Replacements in a minibinder against a ribonuclease P protein component

The target was the ribonuclease P protein component from Chloroflexota: MLRPRANAAPRAASDQLEKLARKEDFERVRREGARWRGKYCVLNAARAPAQADEPHGLQTRVGYITTRAIGSAVKRNRARRLLQEAMRHLSDSIAPGWDIVLIAQPSIIAESARMQQVQDDLLWLLNKAHLIRTAPIAK

The starting minibinder was: QKKLSKEELEKIAEELIEEFKKKYGKKLVPFLQNQLDQLMEAPGMSYEEVKKIFEKIAKDYEKELKEAQ

Predicted starting complex, target first:
Amino acid sequence: MLRPRANAAPRAASDQLEKLARKEDFERVRREGARWRGKYCVLNAARAPAQADEPHGLQTRVGYITTRAIGSAVKRNRARRLLQEAMRHLSDSIAPGWDIVLIAQPSIIAESARMQQVQDDLLWLLNKAHLIRTAPIAK
Amino acid sequence: QKKLSKEELEKIAEELIEEFKKKYGKKLVPFLQNQLDQLMEAPGMSYEEVKKIFEKIAKDYEKELKEAQ
Repeated sequence: MLRPRANAAPRAASDQLEKLARKEDFERVRREGARWRGKYCVLNAARAPAQADEPHGLQTRVGYITTRAIGSAVKRNRARRLLQEAMRHLSDSIAPGWDIVLIAQPSIIAESARMQQVQDDLLWLLNKAHLIRTAPIAK
Repeated sequence: QKKLSKEELEKIAEELIEEFKKKYGKKLVPFLQNQLDQLMEAPGMSYEEVKKIFEKIAKDYEKELKEAQ
């Protein structure tokens, strides 16, 4: 029925976002990254570290920061969850090879942002930061 | 506008990246390099087209710097 997808080139299929979890990586991105401001978060992005054994097209990793300005632990957990889910929906669109840190802004809670609004803001932000894939899915 | 070969694109883009680094700072370089990597996968482009793409990225970044101030 459908043309079997012979699995388009793996580079274009790095749609699984990895978790950025180590303090050193968060600090490196804060120090070296360029910041881009959205309505509900700040996006800080730096190139993933070079690795001699890995081909280009490393998976993009995403970390999340919620500060006390967001509010209680419950509110911070909700903010993180909204950002994580929105990024999961956008993962196919995100350029590979980046370390991205999303810093929740108080507005995500104060304005009772819905998941679709967060997703729309992140898509706009990723476009402004030029982190959206521009190449078609390779074959 | 003349299409650049891949070798010409790489050479000219690296020279442009150095120019933009001097003007806008080193934090912009990875974004320009990412775009260069994608352009290397695409059909040939002219010098002017590559420069416009880099200028767009730089302008967006400059706007962020101004708004953060």

All structures and binding outcomes here were computed, and none was checked by experiment.

The first variant was D37N. Binder D37, in helix 2, formed a salt bridge with target R47. The predicted outcome, compared with the starting sequence, was a loss. No reliable bound structure emerged. Asparagine has nearly the shape of aspartate, so the missing negative charge was the likely cause.

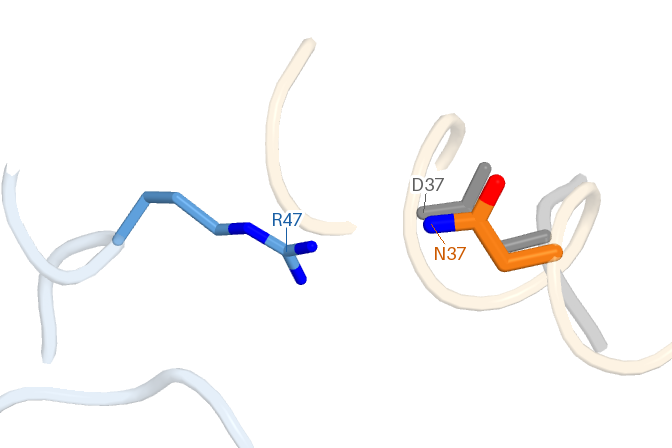
D37N near target R47, with the old side chain in gray, the new one in orange and target residues in blue. In every panel, a dashed line is a polar contact in that particular model; the text goes by what most predictions agree on, which may be fewer bonds.

P30F replaced a helix 2 proline that rested against target W98. The variant came out far behind the parent sequence in predicted binding and could not be placed with confidence. The larger ring may have crowded the site, or the helix may have depended on proline's constrained backbone.

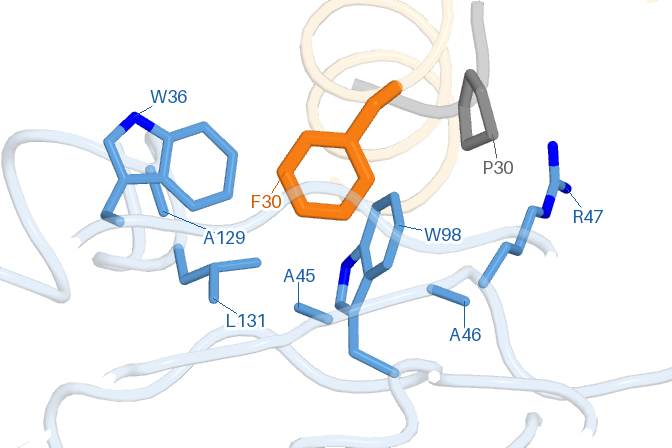
P30F among target W36, A45, R47, W98 and L131.

A68F was examined next. Binder A68, near the end of helix 3, had no consistent contact with the target. Predicted binding was enhanced. F68 lay against target R35, W36, R37 and V42, probably covering strand surface that alanine was too short to reach. The salt bridge to target K128 passed from binder E64 to D60, and binder K56 came near that same lysine. A68F was carried forward into the parent sequence.

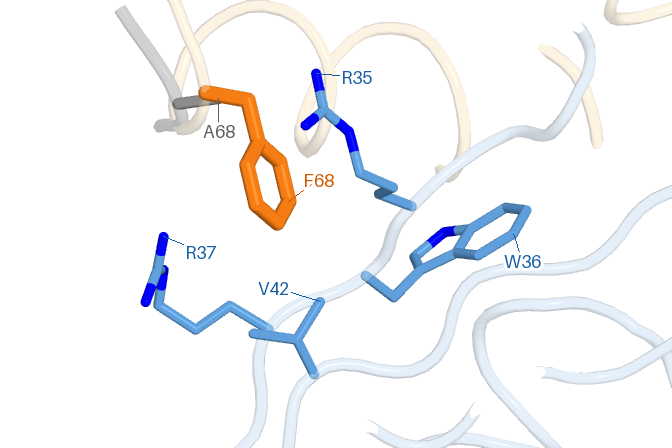
A68F beside target R35, W36, R37 and V42.

Y61E replaced a helix 3 tyrosine that contacted target A34. The model rendered this binder far less potent than the parent sequence and gave it no dependable position. Exchanging an aromatic ring for a carboxylate probably removed nonpolar packing and put a charge where it was poorly solvated.

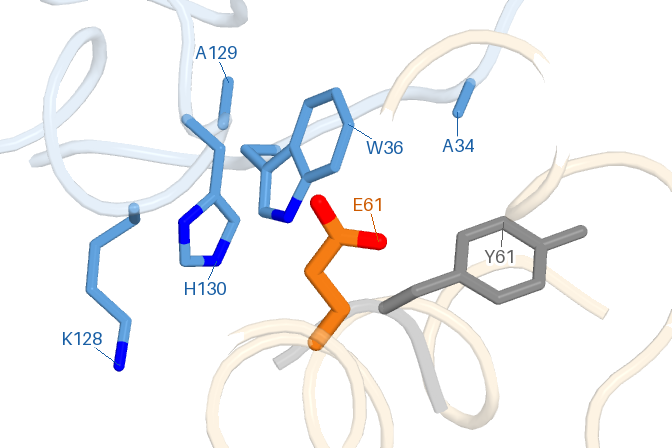
Y61E with target A34, W36, K128, A129 and H130.

P30W returned to the proline beside target W98. In this variant the predicted association was far weaker than in the parent sequence, and the complex was again uncertain. Both aromatic replacements had fared alike, suggesting that position 30 lacked room for a large ring or needed proline itself.

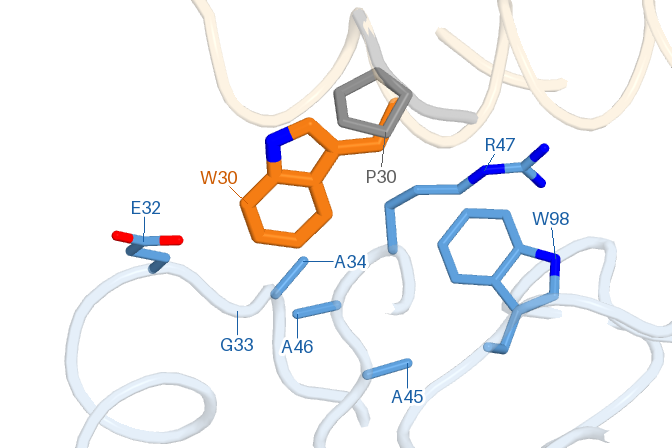
P30W near target E32, A34, A45, R47 and W98.

K63E reversed the charge of a helix 3 residue that had no lasting target contact. Against the parent sequence, the computed result was a gain. E63 formed a salt bridge with target K128, joining binder D60. An acid presumably suited the neighborhood of this lysine better than another positive charge did. K63E joined A68F in the parent sequence.

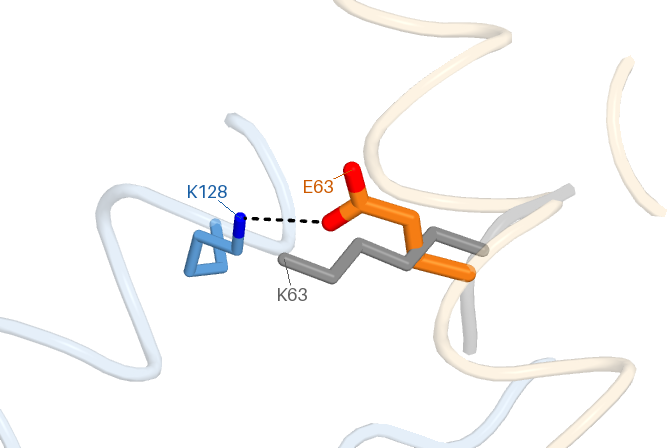
K63E and target K128.

F68M replaced the ring lying against target R35, W36, R37 and V42. The prediction put it behind the parent sequence. Methionine reached the same residues, but a backbone hydrogen bond between binder D60 and target W36 disappeared. A flat, rigid ring probably fitted this surface better than a flexible chain.

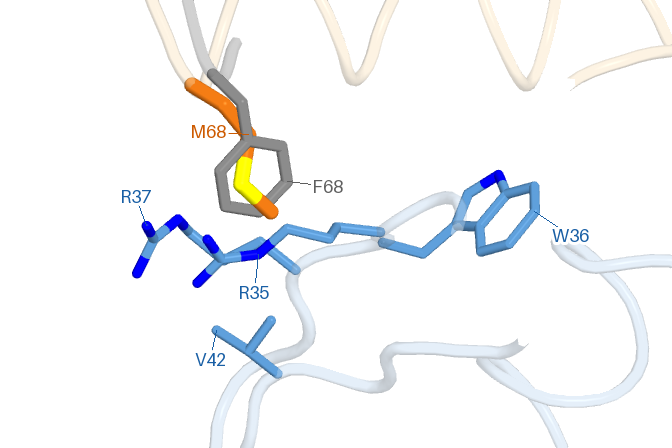
F68M with target R35, W36, R37 and V42.

Q38E altered a helix 2 glutamine that hydrogen-bonded to both the side chain and backbone of target T134. Modelled binding was diminished. E38 kept only the side-chain bond. Glutamine can both donate and accept hydrogen bonds, whereas charged glutamate only accepts them and is costlier to remove from water, which may have made it the poorer partner.

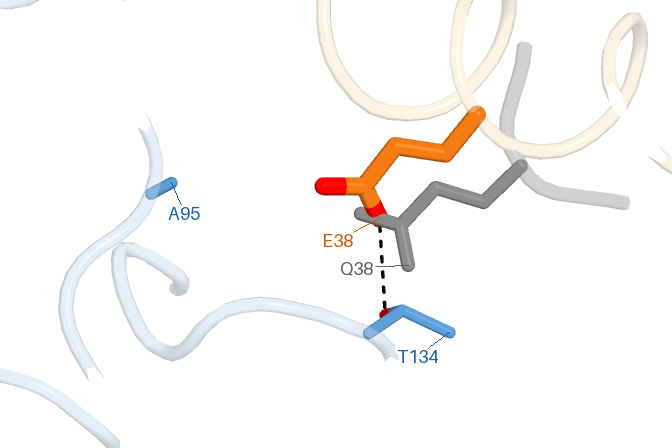
Q38E near target A95 and T134.

The next variant combined F31S, E49N and F68L. Binder F31, in helix 2, sat among target A34, W36, A45, W98 and L131. Binder F68 covered target R35 through R37 and V42, while binder E49 in helix 3 made no regular contact. Together the replacements left the binder far less potent in the prediction, with no trustworthy bound arrangement. Stripping the ring from the hydrophobic site around F31 was a plausible cause, but the three effects could not be separated.

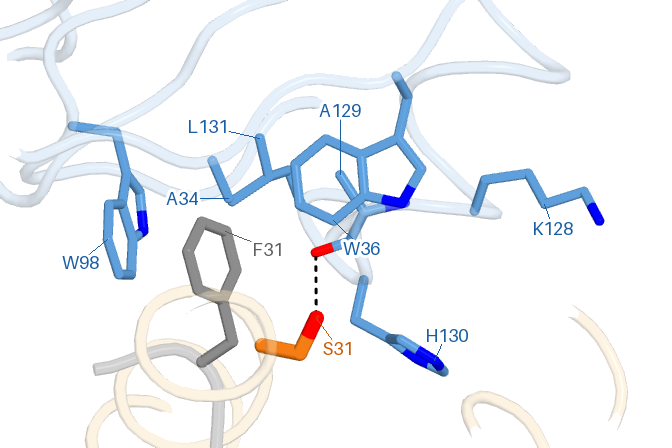
F31S among target A34, W36, W98, H130 and L131.

Q38E was then combined with E64Q and F68V. Binder Q38 bonded to target T134, and binder F68 covered its strand patch. Binder E64, in helix 3, leaned on target W36 and hydrogen-bonded to the backbone of R37. The modelled interaction was weaker than that of the parent sequence. Q64 preserved the contacts of E64, while V68 no longer reached target V42. This time E38 kept both bonds to target T134 and also touched R133, so glutamate did not always forfeit the backbone bond. The smaller side chain at 68 may have contributed, though it was not tested alone.

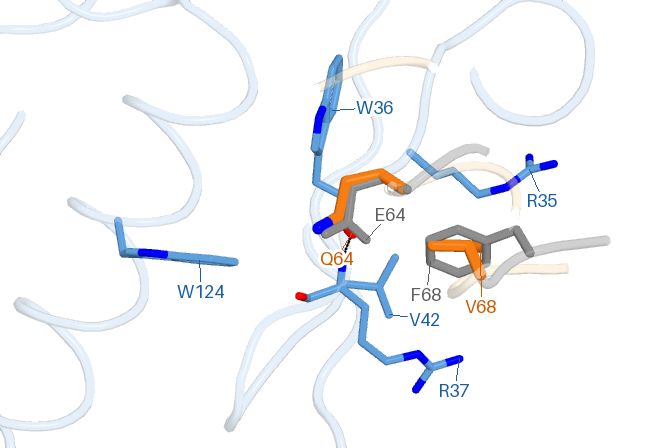
F68V and E64Q near target R35, W36, R37, V42 and W124.

K27L replaced a helix 2 lysine that lay against target E32 and hydrogen-bonded to the backbone of R31. The predicted outcome was a large loss relative to the parent sequence. Leucine still touched target E32 but lost the hydrogen bond. Binder N34 gained a bond to target R47, while binder F31 lost target L131 and binder D60 lost its backbone bond to target W36. Lysine's charged, hydrogen-donating tip probably helped seat this edge of the interface.

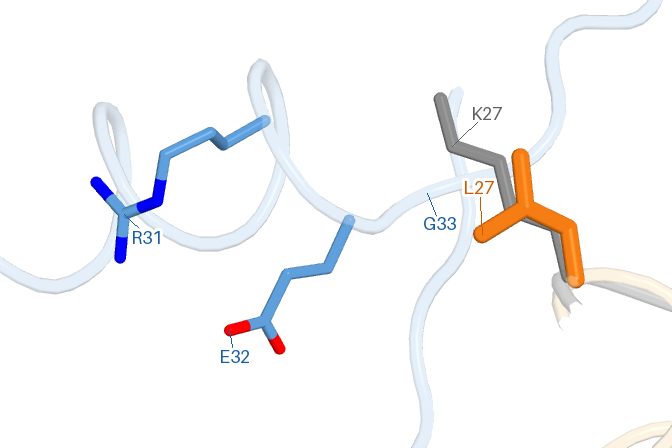
K27L beside target R31, E32 and G33.

Q35E, A42H and E49P were introduced together. Binder Q35 in helix 2 grazed target T134, binder A42 in a loop rested on target P136, and binder E49 had no persistent contact. The variant fell far behind the parent sequence in the calculation. E35 and P49 held no target contact, and H42 only brushed target T134 and I137. Binder N34 again gained a bond to target R47, and binder D60 lost its bond to target W36. Proline may have disturbed helix 3, but no single replacement could be blamed.

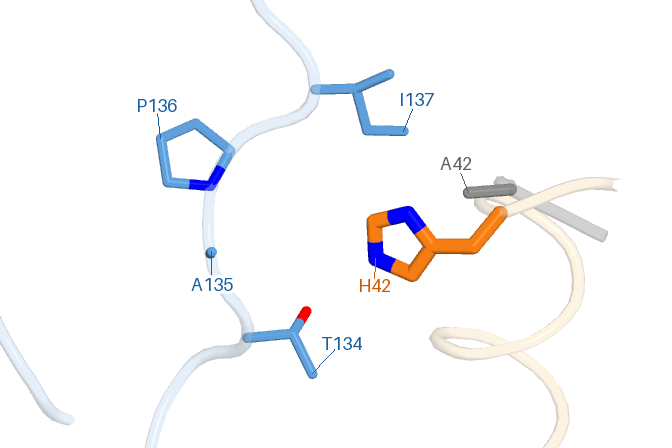
A42H with target T134, A135, P136 and I137.

N34D was examined at a helix 2 position that contacted target W98. Predicted binding was greatly diminished, and no convincing complex was obtained. Although target R47 was nearby, an added charge may have been unfavorable against the tryptophan and one helical turn from binder D37.

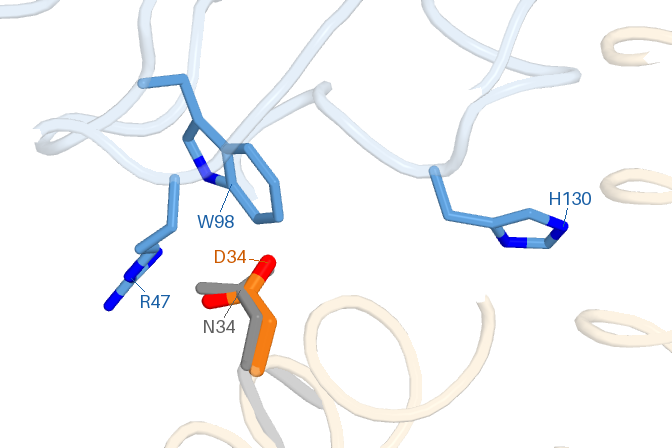
N34D laid onto the parent's pose, with target R47, W98 and H130.

N34G, S46T and E64G made up the next variant. Binder N34 contacted target W98, binder S46 in the loop had no stable contact, and binder E64 touched target W36 and bonded to the backbone of R37. The model made this binder far more potent than the parent sequence. G34 only skimmed target R47 and W98, G64 only skimmed target R35 and W36, and T46 stayed clear of the target. Binder D37 recovered its salt bridge with target R47, which had lapsed along the way, and binder E67 now bonded to the backbone of target R37. Binder P30 lost target W98, and binder F31 lost target L131. Removing two side chains may have let the helices settle more favorably, but credit belonged to the set. All three replacements entered the parent sequence.

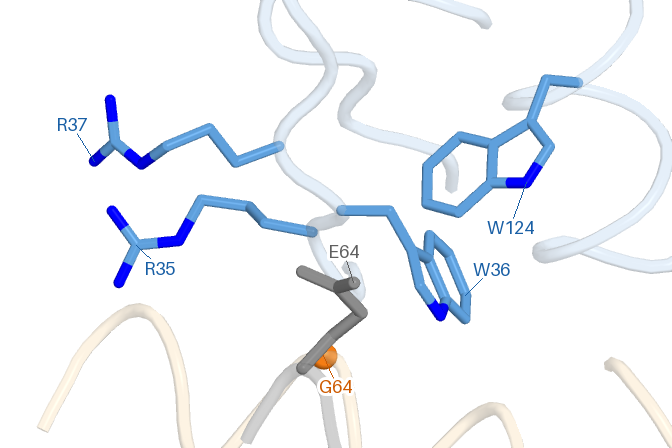
E64G near target R35, W36, R37 and W124.

K27T, G64N and E67R followed. Binder K27 engaged target R31 and E32, binder G64 lay lightly against target R35 and W36, and binder E67 in helix 3 bonded to the backbone of target R37. The computed association was weaker than in the parent sequence. T27 merely grazed target A34. N64 touched target W36 and bonded to the backbone of R35 and R37, and R67 also bonded to target R37. However, the binder lost its D60 bond to target W36, its Y61 contact with target A34 and its E63 salt bridge with target K128. The new bonds apparently did not repay these losses, although the replacements were not separated.

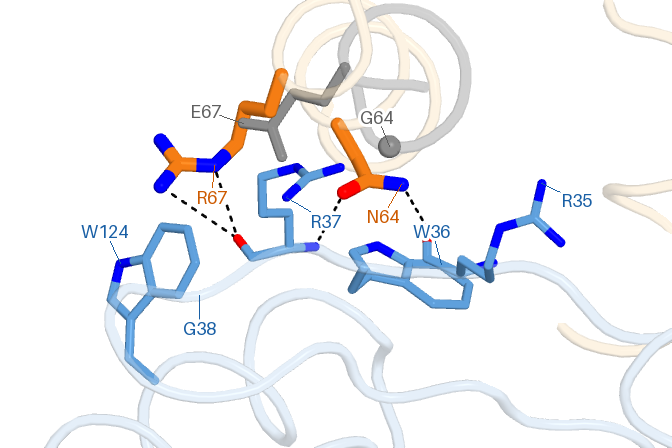
G64N and E67R with target R35, W36, R37, G38 and W124.

A42H was then tried alone. In the current parent sequence, this loop alanine had no sustained target contact. The predicted result was a loss. H42 hydrogen-bonded to target T134 and lay against P136 and I137, but the binder shifted. Binder F31 left target W36 and picked up G33 and A46, binder Q35 bonded to the backbone of target H130, and binder K27 lost target R31 and E32. The new loop contacts seemed to come at the expense of better ones along helix 2.

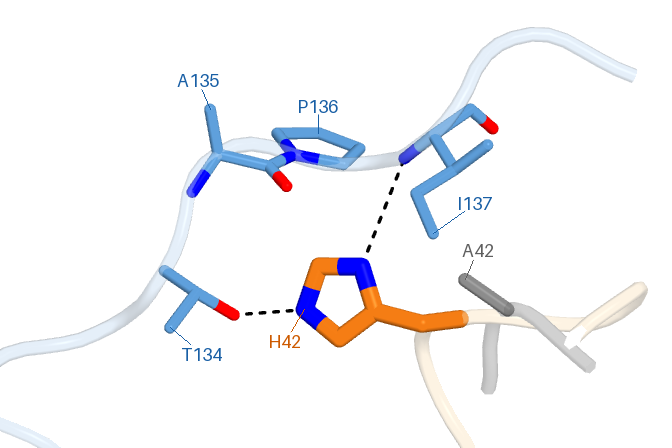
A42H beside target T134, A135, P136 and I137.

The best design carried N34G, S46T, K63E, E64G and A68F. It was predicted to bind far better than the starting sequence, with a confidently modelled interface.

Its sequence was: QKKLSKEELEKIAEELIEEFKKKYGKKLVPFLQGQLDQLMEAPGMTYEEVKKIFEKIAKDYEEGLKEFQ

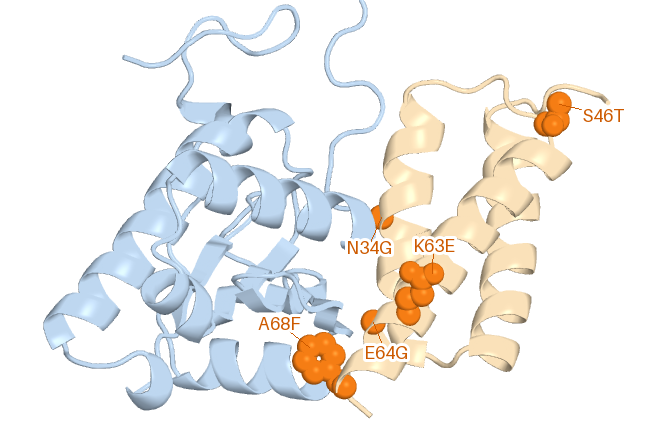
The final complex, with the target in pale blue, the binder in pale orange and side chains that differ from the start as orange spheres.

The predictions favored aromatic side chains along the target's strands: binder F31 against target A34, W36, A45 and W98, binder Y61 against target A34, and binder F68 across target R35, W36, R37 and V42. They favored acids facing particular basic residues, with binder D37 at target R47 and binder D60 and E63 at target K128. Binder K27 and Q38 supplied hydrogen bonds to target R31 and T134, respectively. The best model also placed binder I57 and D60 against target H130 and bonded binder E67 to the backbone of target R37. Glycines at binder positions 34 and 64 were favored as a set with T46.

The predictions argued against large rings at binder position 30, acids at 34, 38 or 61, loss of the charge at 27 or 37, a flexible chain in place of F68, and histidine at 42. Added contacts were not favored when they came with the loss of established ones.